Student: The target is TMV resistance protein N-like from Cryptomeria japonica: MARPNGPFGKIMPPSSSTTIKSVWYDVFINHRGPDTKQTLAASIYSALKPLGVEVFLDEPELQLGDSIPFELQYAITTSFLHIVILSPRYAESTWCLQELSLMLKTGQKVILVFYNVDISDIRYIKGNYAKAFSKHEAQARYTSQMLEEWKMALQTVSFFKDHTVNNEE

The starting nanobody, numbered sequentially, is: EVQLVESGGGLVQPGGSLRLSCVGSGRFLSAYFVGWYRQAPGQEPEFLARIFSDGDTNYADSVKGRFTISRDLAKSTVYLQMDYLKPEDTAVYYCNAGFLRSRESAWGQGTQVTVSS

Here is the predicted structure of the unmutated complex.
């Protein structure tokens, strides 16, 4: 390699400029949009924006490709705070699972919201979560190691002490 | 514009200490925050610490109590004091500055820290 890569794998120009045209956010909201977009996630977004808090709210209904793009990776890694909304069909979104796995590696603060789910279903991969992983295994788009990493990430966050439970009807 | 240059990396024995420096130019002193990240080979970048324009600090749990971020505004410099270093702290360390109005950020080129016998 002629030059070292910078963070996130980018090749850094030698001392000419270090400003990367990247935007940082205060808060990253990880959620499955169809479960939460019109309810809890929208409420959090609407409460924060007037306070001058810059919020990244993903558009999961527009998921493209099998892997999260650089812009999402950058936003996740550089945000000061992650809010993870674990909803009934959350594990159906492989993008949400990939984002969750990355969040746990960054060392930034994470706040969990268990939204209309039983924590034991997340901790032990039951119910809708078991169904979601069965579908991912059957589709074989991701390795068994990746699926196990995602299950481990869900188990890890299910034991976080800093969380909120929200059960709306 | 802004340029950031890290220095102070090197080889150190386990249990040792290093102080990294991030020297900034241009509008560096206007930064809303300056912080430190590290990246080991094959790993994702990890947040370590940041200092805001009002002097408040944040630390990752993994380094709290061992690492201290500080600044010297007269020298346009932000420091990361690293104590009780472990082999797991081996990585390239990057300085990062963010600006409130533009929401743009800047990164330095990185400095290598190696903790080994």

Tutor: Structures and outcomes here are computed rather than measured, with each effect coming from a comparison of predicted interfaces.

Student: What does G98A+E104S do in the binder's CDR3?

Tutor: It is predicted to destabilize the complex severely. G98 grazes the target's W24, and E104 makes a backbone hydrogen bond to it. The variant has no reliable pose. Serine could keep that bond, so crowding by alanine is a possible, unproven cause.

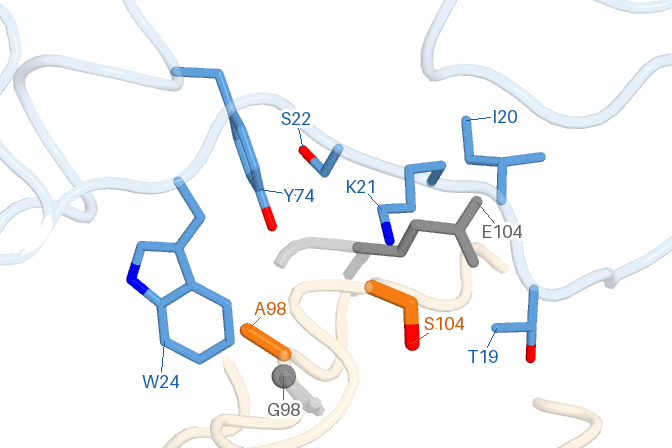
G98A+E104S near target W24 and Y74, with old side chains gray, new ones orange and target residues blue. Only one of the repeated predictions is pictured each time, with dashes for its possible hydrogen bonds; the discussion ignores those that don't recur across predictions.

Student: And Y32K, in CDR1?

Tutor: Predicted binding is greatly improved, making this the current lead. Lysine packs against target W24 as tyrosine did, but the pose shifts. Binder F33 trades target F80 for T78, and framework Y37 gains packing with target Y74 and a hydrogen bond to T77, while two other packing contacts disappear. The flexible lysine may let the binder settle differently.

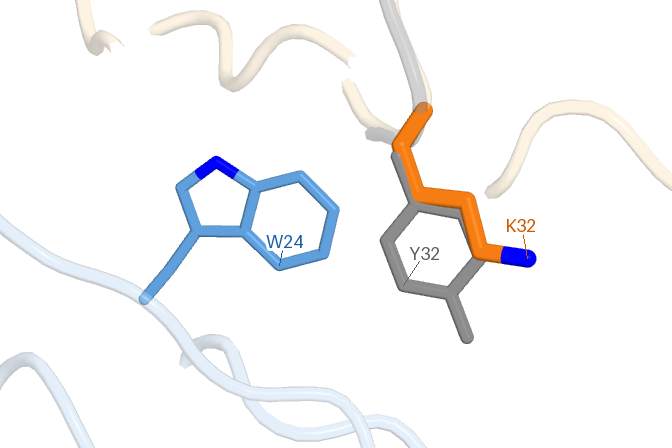
Y32K beside target W24, with the old binder overlaid on the new pose.

Student: What about K32E+F33Y?

Tutor: The pair is computed to be very unfavorable, with no dependable pose. In the lead, both residues lie against target W24, and F33 also meets T78. Glutamate might repel the target's nearby D26, or tyrosine's hydroxyl might fit poorly.

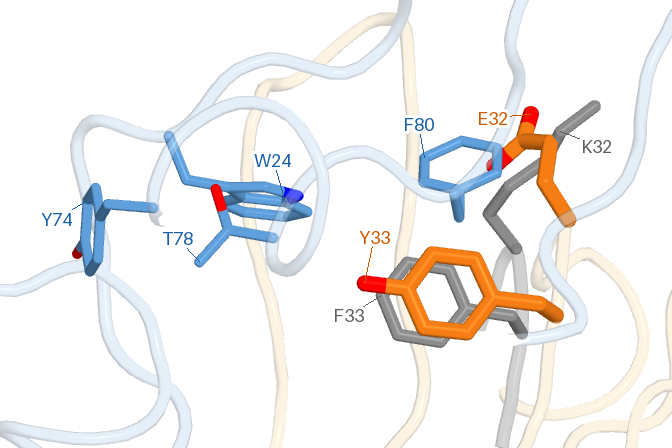
K32E+F33Y with target W24, Y74, T78 and F80.

Student: Suppose we take K32V+F33Y+D56N+A106L?

Tutor: Predicted binding is sharply reduced, and the docking becomes uncertain. Binder D56 only brushes target F80 and A106 has no steady partner, so suspicion falls on the two CDR1 residues covering W24, though neither is isolated.

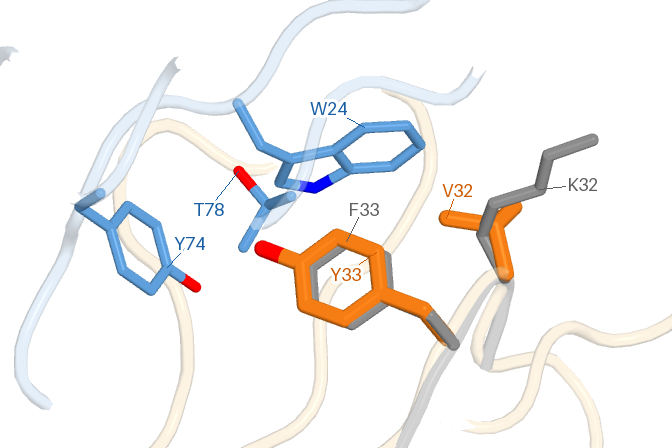
K32V+F33Y near target W24, Y74 and T78, overlaid on the earlier pose.

Student: How does G98V+L100M+R103K+S105Q fare?

Tutor: This CDR3 set is predicted to destabilize the complex greatly, leaving no clear pose. The lead's L100 and R103 pack against target W24, R103 forms a salt bridge with D26, and S105 hydrogen-bonds to Y74 and the S22 backbone. Even similar side chains differ in reach, and valine adds bulk beside W24.

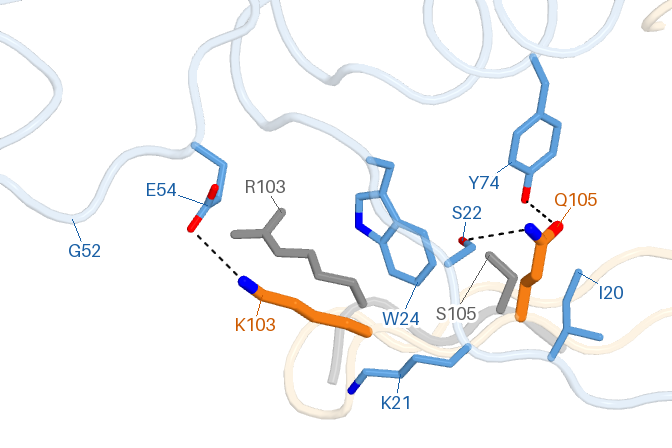
R103K+S105Q among target S22, W24, E54 and Y74.

Student: Next is F33Y+R50S+N58D+F99K.

Tutor: The step is computed to be strongly unfavorable and yields no trustworthy pose. In CDR2, R50 hydrogen-bonds to target Q108 and the T77 backbone, and N58 to the G107 backbone. Serine lacks arginine's reach, and aspartate cannot donate hydrogen bonds. F33Y and F99K also alter residues touching target W24, so the cause is unresolved.

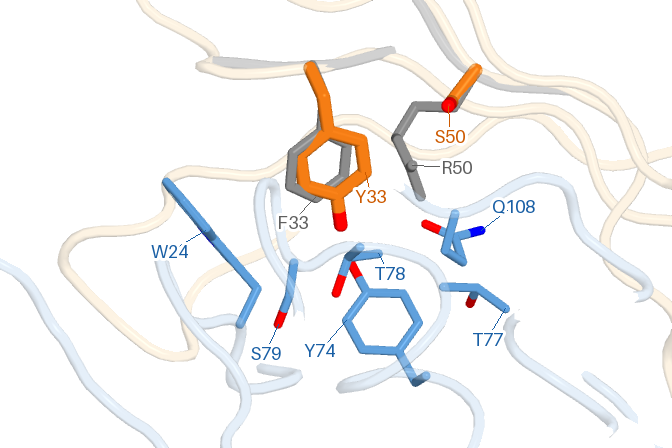
F33Y+R50S near target W24, T77, T78 and Q108, overlaid on the earlier pose.

Student: And R50Y+F52L+N58Q+R103L?

Tutor: Predicted binding is much reduced, with no convincing placement. This replaces both the arginine bonded to target T77 and Q108 and the one paired with D26, while changing the residues against F80 and G107. Losing those polar anchors is a plausible explanation.

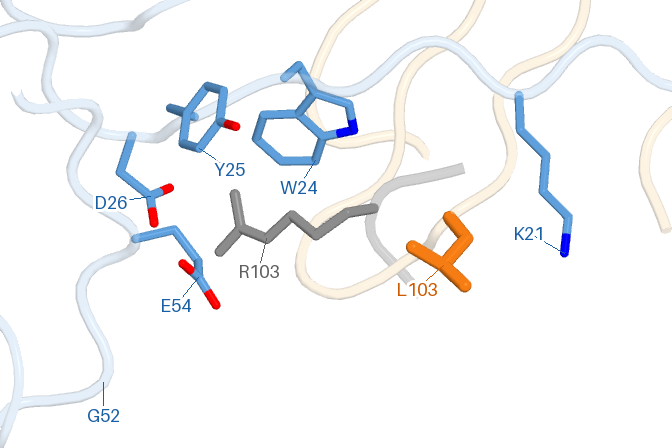
R103L near target W24, D26 and E54, overlaid on the earlier pose.

Student: What happens with Y59F+F99S+S105G+A106D?

Tutor: It is predicted to destabilize the complex badly, and no firm pose emerges. Binder Y59 and A106 make little contact, and F99 holds target W24 through a backbone bond. Glycine removes the S105 hydroxyl beside target Y74 and may loosen CDR3, though any of the four could contribute.

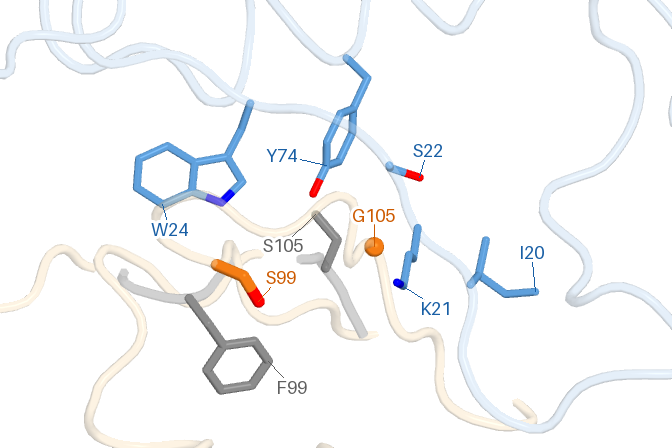
F99S+S105G near target S22, W24 and Y74, overlaid on the earlier pose.

Student: What about G98L alone?

Tutor: That mutation is computed to be highly unfavorable, leaving the pose undetermined. Glycine here just skims target W24. Together with the alanine and valine variants, this suggests that the loop needs glycine's small size or backbone freedom.

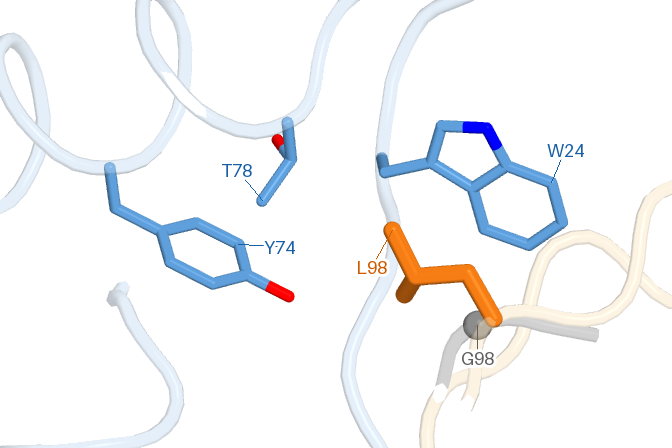
G98L with target W24, Y74 and T78.

Student: And S105T?

Tutor: Predicted binding is greatly reduced. Threonine keeps the hydrogen bonds to target S22 and Y74 and adds packing on Y74. However, binder N96 loses Y74, W107 loses F70, and the salt bridges rearrange. The extra methyl may disturb neighboring packing, although the contacts hardly explain so large a drop.

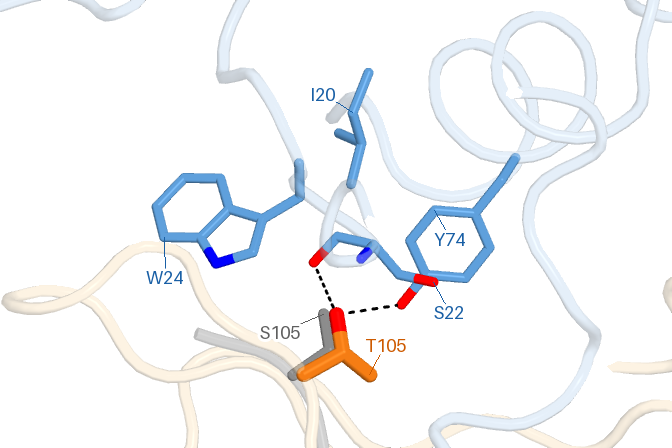
S105T beside target I20, S22, W24 and Y74.

Student: What does F52R+N58T do in CDR2?

Tutor: It is predicted to stabilize the complex and becomes the current lead. Arginine still packs against target F80, while threonine replaces the hydrogen bond to G107 with packing. Binder A60 gains target T106, K32 takes over D26 from R103, and R103 bonds to the W24 backbone. Neither mutation can be credited separately.

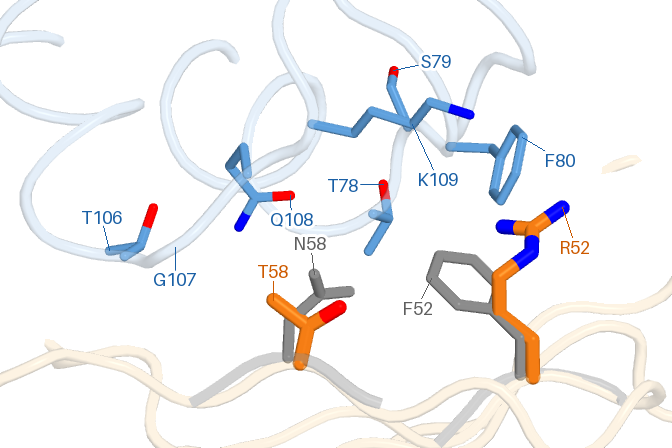
F52R+N58T near target F80, T106, G107 and Q108.

Student: How about F33L?

Tutor: Predicted binding is drastically reduced, with no credible pose. Phenylalanine spans target W24 and T78. Leucine is also hydrophobic, so the flat ring's shape probably matters.

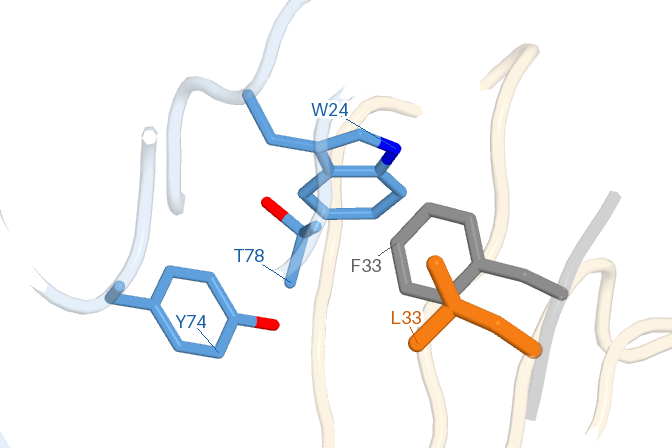
F33L with target W24, Y74 and T78.

Student: And F33Y+R52M?

Tutor: This pair is computed to be very unfavorable, and the binder finds no settled position. It changes residues packed against target W24, T78 and F80. Every F33Y variant so far fares poorly, suggesting that the hydroxyl is unwelcome, but each carries other mutations.

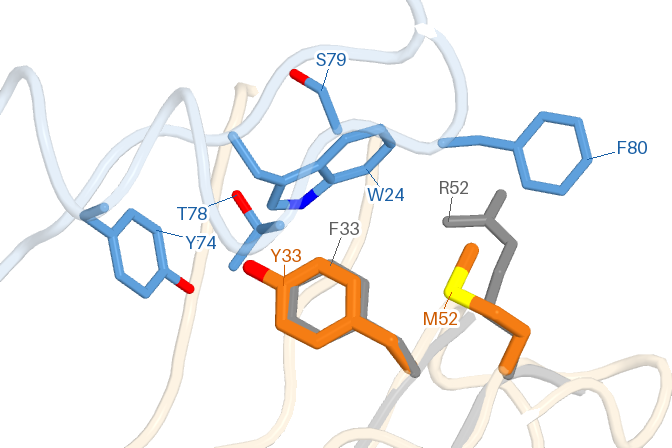
F33Y+R52M near target W24, T78 and F80, overlaid on the earlier pose.

Student: What comes of L29A+K32Y?

Tutor: Predicted binding is essentially unchanged, so the lead stays. Binder position 29 has no steady contact either way. Tyrosine keeps the packing on target W24, and R103 takes back the D26 salt bridge while losing its bonds to E54 and W24. Lysine's earlier advantage apparently depends on the surrounding sequence.

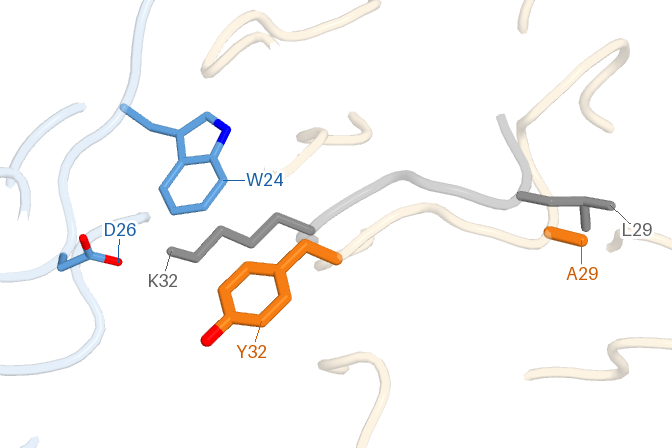
L29A+K32Y with target W24 and D26.

Student: And A31P+K32Y+T58A+R101E?

Tutor: The step is computed to be about neutral and is not kept. Binder positions 31 and 101 stay clear of the target, Y32 packs against W24, and A58 only grazes G107. R52 gains hydrogen bonds to the target's S79 and F80 backbone, and D26 again switches to R103, perhaps offsetting lost bonds to W24 and packing on T106.

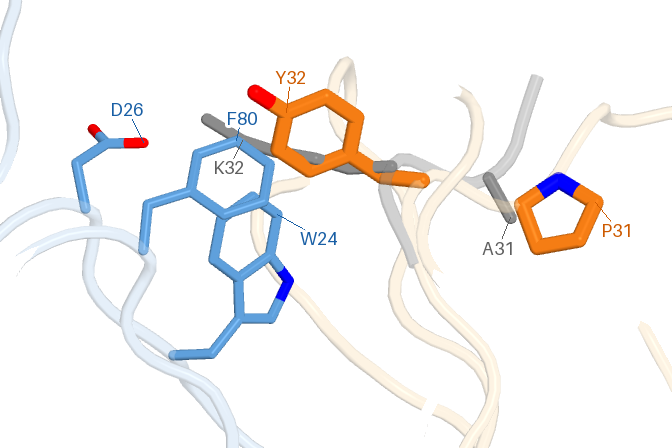
A31P+K32Y near target W24, D26 and F80.

Student: What about L29A+R52I+S53D+T58N?

Tutor: Predicted binding is improved, and this becomes the current lead. Isoleucine packs against target F80, and asparagine restores the hydrogen bond to the G107 backbone. Binder positions 29 and 53 make no steady contact. F33 regains target F80, and framework P45 and F47 add backbone bonds to Q73, although contacts including the K32 salt bridge are lost. A hydrophobic side chain plausibly suits F80, but the gain belongs to the whole set.

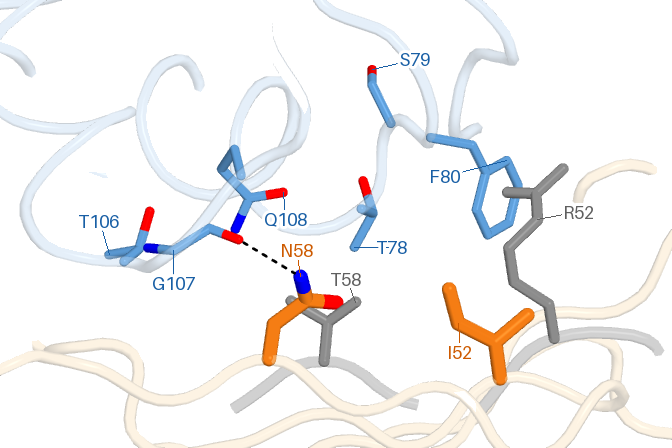
R52I+T58N near target F80, T106, G107 and Q108.

Student: Which design is best overall?

Tutor: That one, with predicted binding greatly improved over the start and a confidently modelled interface. It carries L29A+Y32K+F52I+S53D: EVQLVESGGGLVQPGGSLRLSCVGSGRFASAKFVGWYRQAPGQEPEFLARIIDDGDTNYADSVKGRFTISRDLAKSTVYLQMDYLKPEDTAVYYCNAGFLRSRESAWGQGTQVTVSS

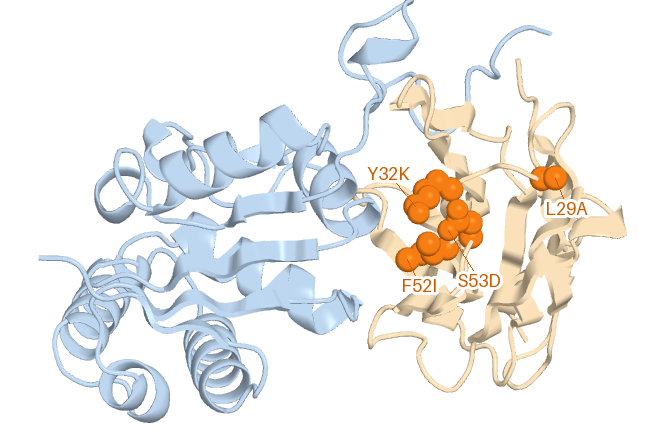
The final complex, with the target pale blue, the binder pale orange and side chains differing from the start as orange spheres.

Student: So what does this target want from a binder?

Tutor: The predictions favor surrounding target W24 with binder K32, F33, L100 and R103, with a positive charge near D26. The clearest preferences are phenylalanine at 33, glycine at 98 and serine at 105, beside target Y74.

In CDR2, they favor a side chain at 52 that packs against target F80, with isoleucine in the best design. R50 supplies hydrogen bonds to the target's T77 to S79 backbone and Q108, and N58 to G107, though neither is varied alone. Binder Y37, P45, F47 and W107 cover the target helix spanning F70 to T77.

Binder positions 29, 31, 53 and 101 appear tolerant, and tyrosine can serve at 32 in some backgrounds. The predictions argue against added bulk at 98 or 105, replacing F33, or changing several polar anchors at once.